The target was an RNA binding protein from Plasmodium, possibly a single domain of it: MENKLSRLFPTEPTSSLVKIKNIAPFEGELEIQNFLGHMVDVCLMRVDREKNEAYALVHSNEEASHLLRLYKVILKNMIFLCSNGRDVETEIDIEIFDKDEERTFWRDAKRNNLYFNICCNAQK

The starting binder was a 65-residue minibinder: SLARRRKRDRKVISLGLYILELLRKFGVPDPRENARKIMLKLTPEFGISPEEAEELIEIVFERAN

Predicted complex (target, then binder):
């Protein structure tokens, strides 16, 4: 089965690009995609193992904000329960790119001829 | 928007099953009750009432076993 790749990505900020930090606990891109996909529809995704990060484009800023709220509820409650009530800092973090960061990210992606995995069944 | 509601419900059920799986994997005591608690905190983000949430939670428990 072939994964679809895209060279078509935004060239202007969308406020809909998220960064997932400290992805080492995930065994691979599919697990990250599965984790995110339970919360939001992900359009494009790319993993950067050297920076220990992943980047996911979602449909809108509202979807990105929704993801952040859901992720905090899920991980905070799960880590608390797994530690039997003991506070344990989670290393995984999700942020929305600000406008200037996102602009730089897309320009660098274009300059470096990067491809992104197509994740979104949206195809719309 | 019946189609939108059905898609929302399927996503919430899928998320609930995933949460239950993670709780079991990590050995959390009373994984069903804790999954219920987490789902009740999540479902307002989808515009789901507590009554609707309980229905979806029951579906999750039925499908999990």
């Amino acid at each position: 089965m072939e994964n679809k790749l895209s060279r078509l990505f935004p060239t202007e900020p969308t406020s809909s690009l998220v960064k997932i930090k400290n992805i080492a606990p995930f065994e691979g891109e599919l697990e990250i995609q599965n984790f995110l996909g339970h919360m939001v529809d992900v359009c494009l995704m790319r993993v950067d193992r050297e920076k220990n990060e992943a980047y996911a484009l979602v449909h809108s800023n509202e979807e990105a904000s929704h993801l952040l709220r859901l992720y905090k509820v899920i991980l905070k409650n799960m880590i608390f329960l797994c530690s039997n009530g003991r506070d344990v800092e989670t290393e995984i973090d999700i942020e929305i790119f600000d406008k200037d960061e996102e602009r730089t990210f897309w320009r660098d992606a274009k300059r470096n001829n990067l491809y992104f995995n197509i994740c979104c069944n949206a195809q719309k | 928007s019946l189609a939108r509601r059905r898609k929302r419900d399927r996503k919430v059920i899928s998320l609930g099953l995933y949460i239950l799986e993670l709780l079991r994997k990590f050995g959390v005591p009373d994984p069903r009750e804790n999954a219920r608690k987490i789902m009740l905190k999540l479902t307002p983000e989808f515009g789901i009432s507590p009554e609707e949430a309980e229905e979806l939670i029951e579906i999750v428990f039925e499908r999990a076993n």

The site on the target was largely helical. Phe35 and His38 formed one part of it, next to a loop carrying Val40 and Asp41. Another part ran from the polar His66 and Arg69, through the hydrophobic Leu70, Val73 and Ile74, to Asn77, Met78, Leu81 and Cys82. The binder met this surface with two helices. Its first helix lay against the target's Phe35, His38 and Met78, while its second followed the stretch from His66 to Leu81.

All structures and changes in binding described here were predicted by computer, and none was measured. Each round made one swap in the parent sequence, meaning the best design up to that point, and was judged against it.

## Round 1: Phe46

Lysine in place of the binder's Phe46 was predicted to diminish binding. The phenylalanine, on the second helix, had rested against the target's His66 and Leu70. With lysine there, the complex could not be modelled with confidence, so no new contacts could be described. A flexible, charged chain was probably a poor substitute for a flat ring beside a histidine and a leucine. Phe46 was kept.

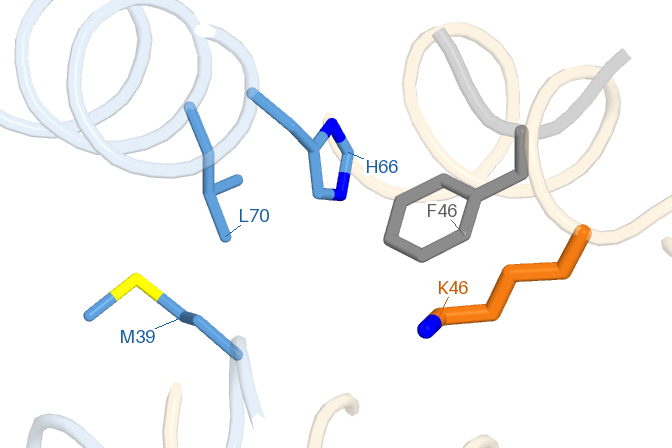
Lysine in place of Phe46 near the target's Met39, His66 and Leu70, with the old side chain gray, the new one orange and target residues blue. In every panel, a dashed line is a polar contact in that particular model; the text follows the consensus of the predictions, so the two can differ.

## Round 2: Phe26

With lysine in place of Phe26, the design came out ahead in the prediction. The phenylalanine, late in the binder's first helix, had packed against the target's Met78 and Cys82. Lysine retained the contact with Cys82, and elsewhere the binder's Ser14 gained a hydrogen bond to the target's His38.

Lysine can pack with its hydrocarbon stem while leaving its charged tip in water, which may have suited this end of the interface. The new hydrogen bond could also have contributed. This design became the parent sequence.

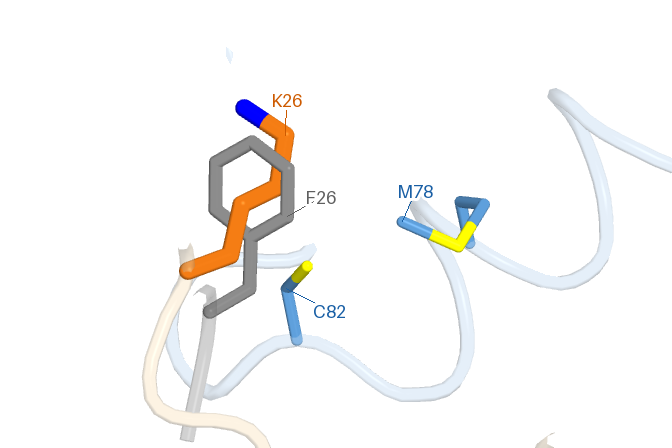
Lysine in place of Phe26, shown with the target's Met78 and Cys82.

## Round 3: Glu45

Glutamine in place of Glu45 underperformed in silico. On the binder's second helix, the glutamate had packed against the target's Arg69 and Leu70 and formed a salt bridge with the arginine. Glutamine preserved the packing but offered Arg69 only a hydrogen bond. Because the two side chains are almost the same shape, the comparison suggested that the negative charge itself mattered. The swap was dropped.

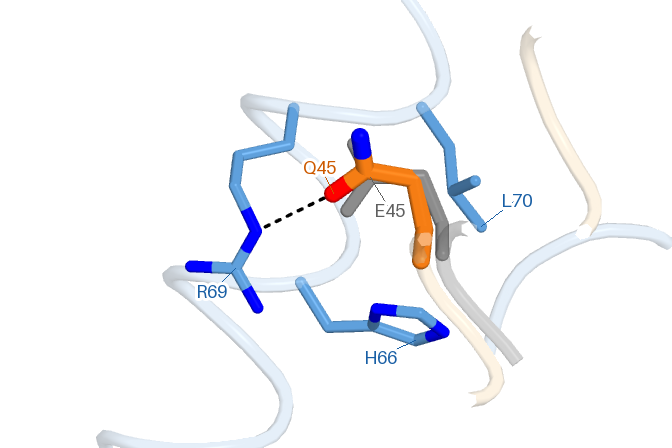
Glutamine in place of Glu45, shown with the target's His66, Arg69 and Leu70.

## Round 4: Arg10

Serine in place of Arg10 left predicted binding about the same. The arginine, on the binder's first helix, had only grazed the target's Gln123, and serine made no lasting contact at all. Losing a long, charged side chain at so little cost implied that it had been contributing little to the interface. The parent sequence kept its arginine.

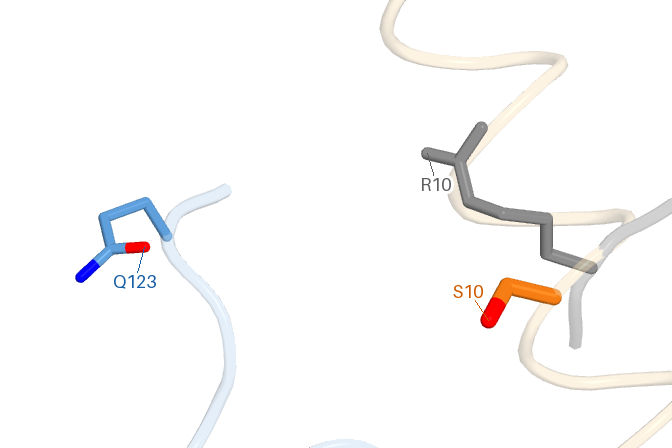
Serine in place of Arg10, shown with the target's Gln123.

## Round 5: Glu45

Glycine in place of Glu45 was expected to hurt. The salt bridge to the target's Arg69 disappeared, and the packing on Arg69 and Leu70 dwindled to a faint touch on those residues and His66. On the other helix, the binder's Tyr18 also lost contact with the target's Phe35.

Glycine tends to loosen helices, which may have added to the damage. What it shared with glutamine, however, was the absence of a charge to pair with Arg69. Glu45 stayed.

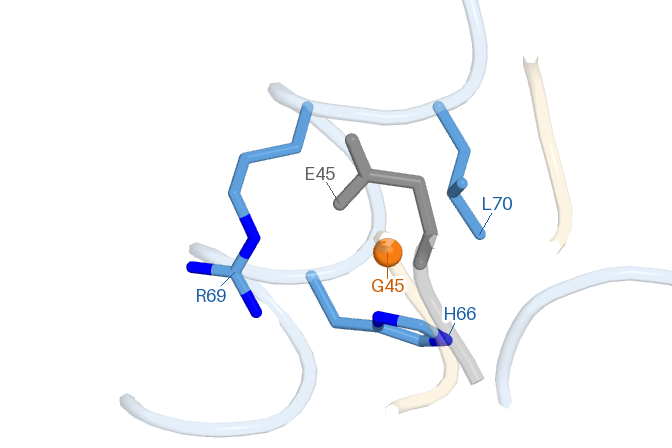
Glycine in place of Glu45, shown with the target's His66, Arg69 and Leu70.

## Round 6: Asn34

Putting glutamate in place of Asn34 neither helped nor hurt appreciably in the prediction. Both side chains packed against the target's Leu81 from the binder's second helix. A leucine side chain offers no hydrogen bond or charge to pair with, so this contact probably depended little on which polar group the binder carried. The swap was not adopted.

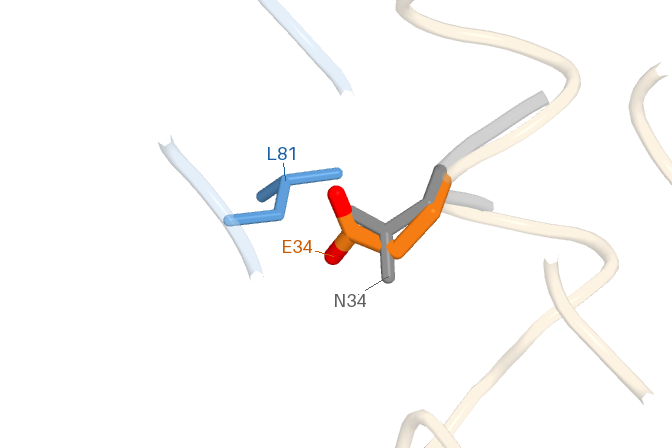
Glutamate in place of Asn34, shown with the target's Leu81.

## Round 7: Ile19

Alanine in place of Ile19 was predicted to diminish binding sharply. The isoleucine had reached from the binder's first helix to the target's Ile74, and the alanine variant gave no dependable model of the complex. Cutting a branched hydrophobic side chain back to a methyl group plausibly left a gap against Ile74, and it may also have weakened the packing between the binder's own helices. Ile19 was retained.

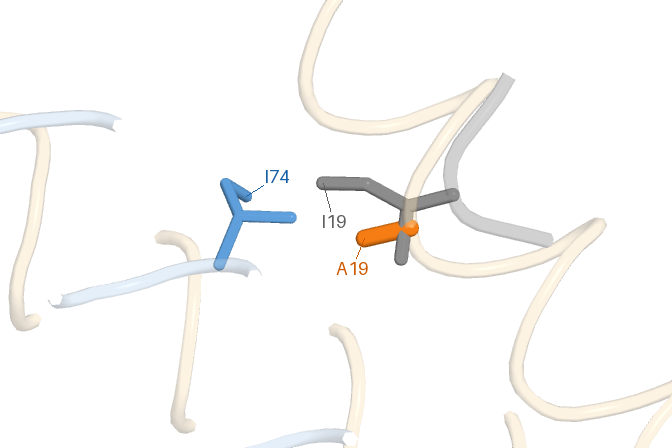
Alanine in place of Ile19, shown with the target's Ile74.

## Round 8: Arg10

With histidine in place of Arg10, the design ran about level with the parent sequence in silico. Like serine, histidine gave up the glancing contact with the target's Gln123 and found no steady partner. A long cation, a small hydroxyl and a ring had all fared alike, marking this position as a tolerant one. The parent sequence was unchanged.

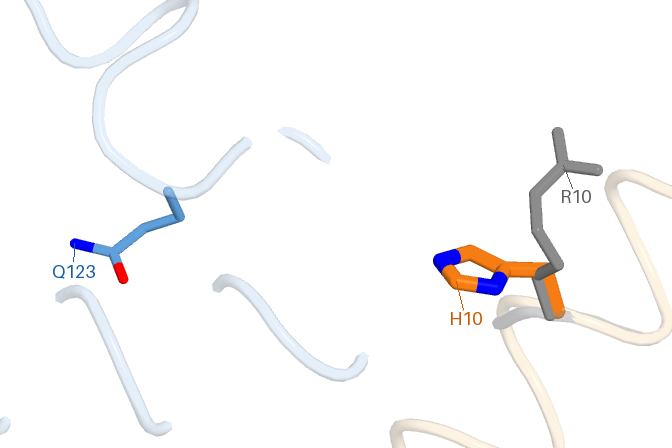
Histidine in place of Arg10, shown with the target's Gln123.

## Round 9: Leu40

Glutamate in place of the binder's Leu40 had no clear effect on predicted binding. Although this position lay on the second helix close to interface residues, neither side chain kept up any contact with the target. Neighbors along a helix point in different directions, which likely explained how so large a change in chemistry could pass unnoticed. The leucine remained.

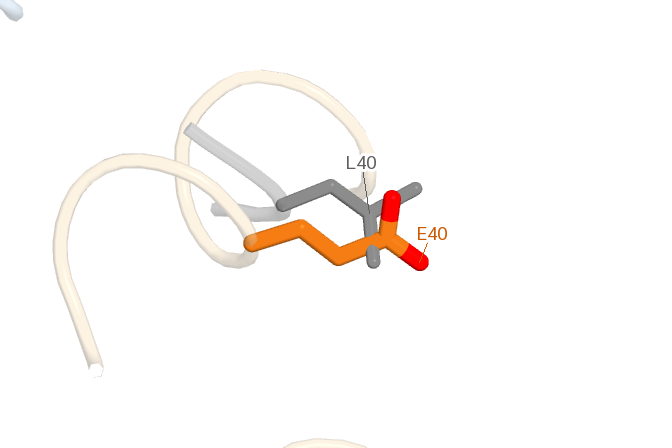
Glutamate in place of Leu40, with no target residue near enough to be drawn.

## Round 10: Leu22

Alanine in place of Leu22 outperformed the parent sequence in silico. The leucine, on the binder's first helix, had packed against the target's Met78, whereas alanine hardly reached it. The contacts did not explain the gain, since the only visible change was less packing. Alanine favors helices, and its small size might have let neighboring side chains settle better around the methionine, but that remained conjecture. The new parent sequence carried both Ala22 and Lys26.

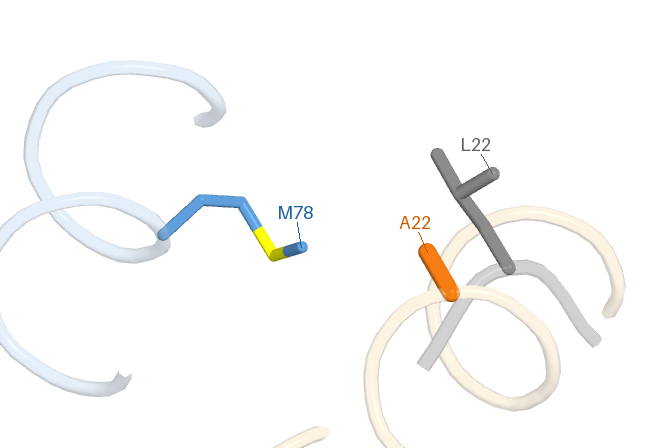
Alanine in place of Leu22, shown with the target's Met78.

## Round 11: Lys11

With glutamate in place of Lys11, the design came out far behind in the prediction. From the binder's first helix, the lysine had hydrogen-bonded to the backbone of the target's Gly37, packed against Val40 and formed a salt bridge with Asp41. No reliable bound arrangement emerged for the variant. Glutamate could not donate the hydrogen bond, and it would have brought a negative charge toward Asp41, so both lost attraction and new repulsion were plausible causes. The swap was discarded.

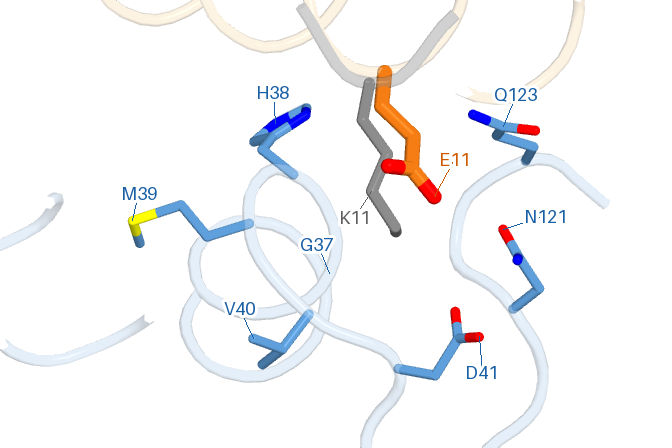
Glutamate in place of Lys11, shown with the target's Gly37 through Asp41, Asn121 and Gln123.

## Round 12: Leu42

Isoleucine in place of Leu42 was expected to hurt binding. The leucine, on the binder's second helix, had nestled among the target's Leu70, Val73 and Ile74. Isoleucine still met Leu70 and Val73 but missed Ile74, and the binder's Lys26 lost a contact it had by then made with the target's Met78.

Leucine and isoleucine have the same atoms, but isoleucine branches closer to the backbone. This hydrophobic patch therefore appeared to select for shape as well as greasiness. Leu42 was kept.

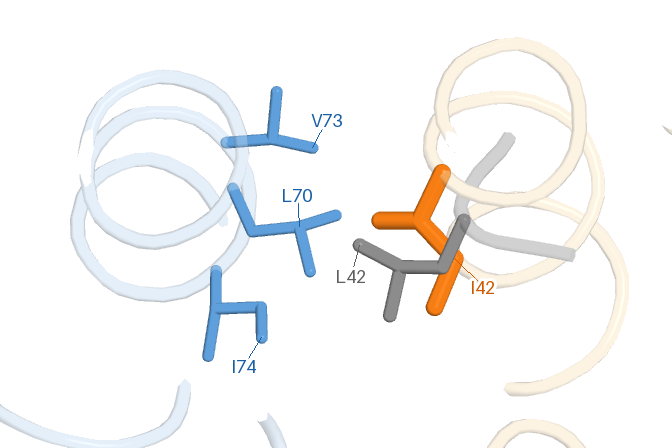
Isoleucine in place of Leu42, shown with the target's Leu70, Val73 and Ile74.

## Round 13: Lys11

Isoleucine in place of Lys11 underperformed by a wide margin in silico. As with glutamate, the model could not place the binder on the target with any certainty. Isoleucine might have offered some packing against the target's Val40, but it had no way to bond with the Gly37 backbone or Asp41. Since an uncharged replacement also fared badly, repulsion alone could not account for the sensitivity of this position, and the lysine's own polar interactions seemed to be needed. Lys11 stayed.

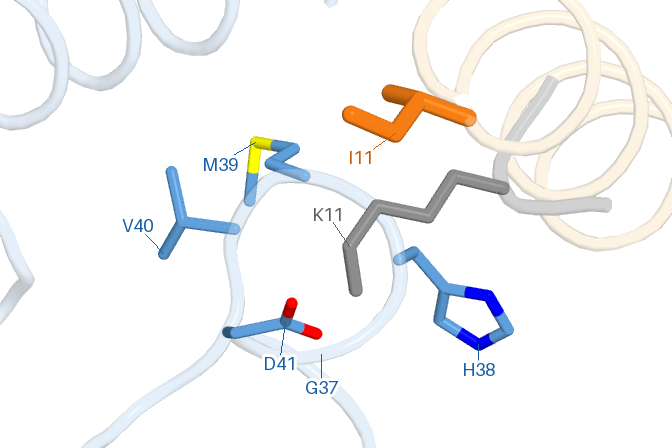
Isoleucine in place of Lys11, shown with the target's Gly37, His38, Met39, Val40 and Asp41.

## Round 14: Lys26

Histidine in place of Lys26 came out behind in the prediction. In the model of this parent sequence, the lysine packed against the target's Met78 and Cys82 and formed salt bridges with Asp87 and Glu89. Histidine held only the Cys82 contact, and new packing between the binder's Val28 and that cysteine did not make up the difference.

Shorter and mostly uncharged, histidine was probably less able to engage the acidic pair. The same reasoning could explain lysine's earlier advantage over phenylalanine, although the salt bridges had not appeared in that round. Lys26 was retained.

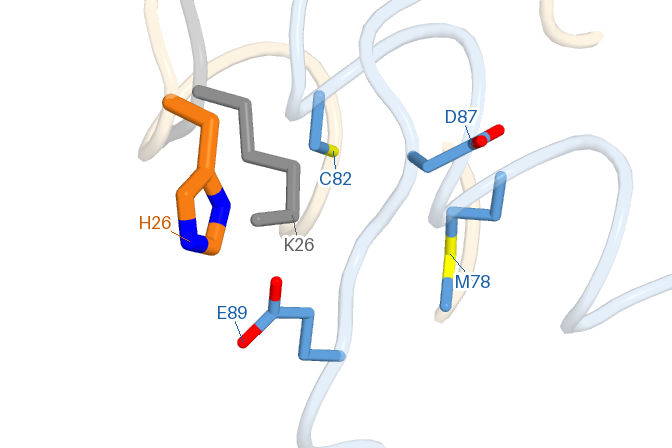
Histidine in place of Lys26, shown with the target's Met78, Cys82, Asp87 and Glu89.

## Round 15: Leu15

Valine in place of Leu15 was predicted to leave binding much as it was. The leucine, on the binder's first helix, had packed against the target's His38, Met39 and Ile74, while the shorter valine reached only Met39. The binder's Lys11 also lost its hold on Gly37 and Val40. In exchange, its Ala22 packed against the target's Met78, and its Glu45 gained a backbone hydrogen bond with His66. The binder seemed to have shifted a little, with gains offsetting losses. The swap was not carried forward.

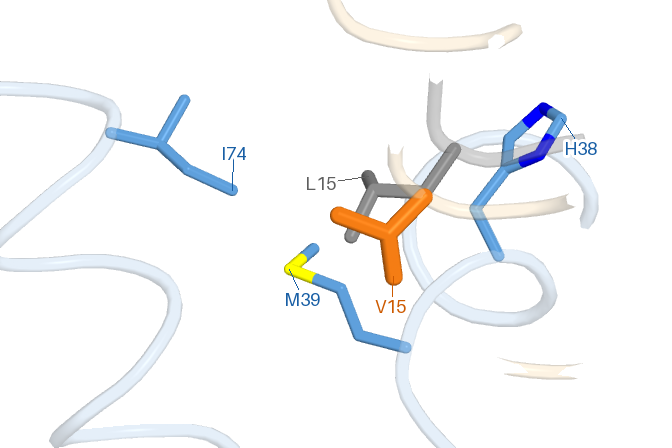
Valine in place of Leu15, shown with the target's His38, Met39 and Ile74.

## Round 16: Phe46

Tryptophan in place of Phe46 was predicted to boost binding greatly. It preserved the phenylalanine's packing against the target's His66 and Leu70 and added a hydrogen bond to His66. On the other helix, the binder's Lys11 gained packing against the target's His38.

Tryptophan offers a broader ring system than phenylalanine, along with an NH group that can donate a hydrogen bond. Lysine, also a donor, had done worse here, so the advantage probably lay in combining a polar bond with an aromatic surface. The swap was adopted.

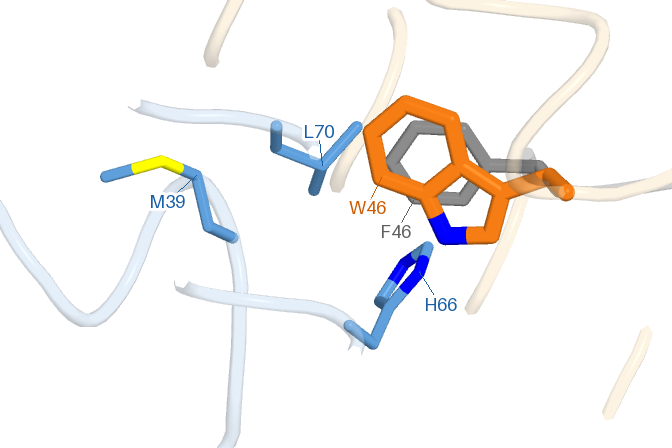
Tryptophan in place of Phe46, shown with the target's Met39, His66 and Leu70.

## The resulting design and its lessons

The best design carried Ala22, Lys26 and Trp46: SLARRRKRDRKVISLGLYILEALRKKGVPDPRENARKIMLKLTPEWGISPEEAEELIEIVFERAN

It came out far ahead of the starting binder in the prediction, and its interface was modelled with confidence.

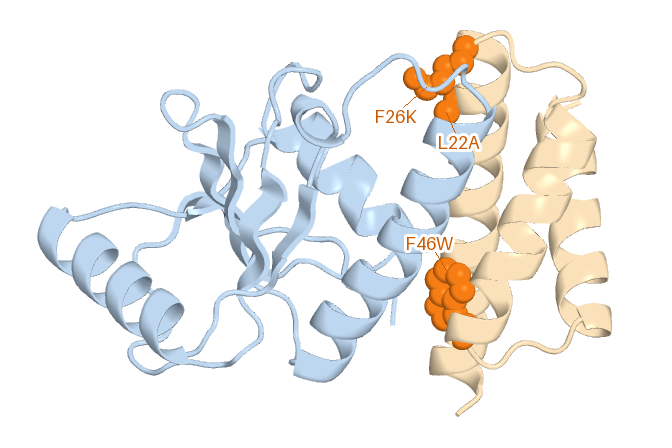
The whole final complex, with the target pale blue, the binder pale orange and the side chains that differ from the start as orange spheres.

The predictions favored a hydrophobic center with well-matched polar groups around it. The center called for a sizable nonpolar side chain at binder position 19 against the target's Ile74, and for leucine at 42 among Leu70, Val73 and Ile74. Around it, they favored lysine at 11 for the target's Gly37 backbone and Asp41, glutamate at 45 for Arg69, and tryptophan at 46 for His66 and Leu70. Near the target's Met78 and Cys82, they preferred a small residue at 22 and lysine over a ring at 26, though that lysine's salt bridges were absent from the final model.

Binder positions 10, 34 and 40 tolerated the swaps tried, and 15 accepted a smaller hydrophobic residue. The changes to avoid, by these predictions, were removing the charge at 11 or 45, shrinking 19, moving the branch point at 42, and trading the aromatic ring at 46 for a flexible, charged chain.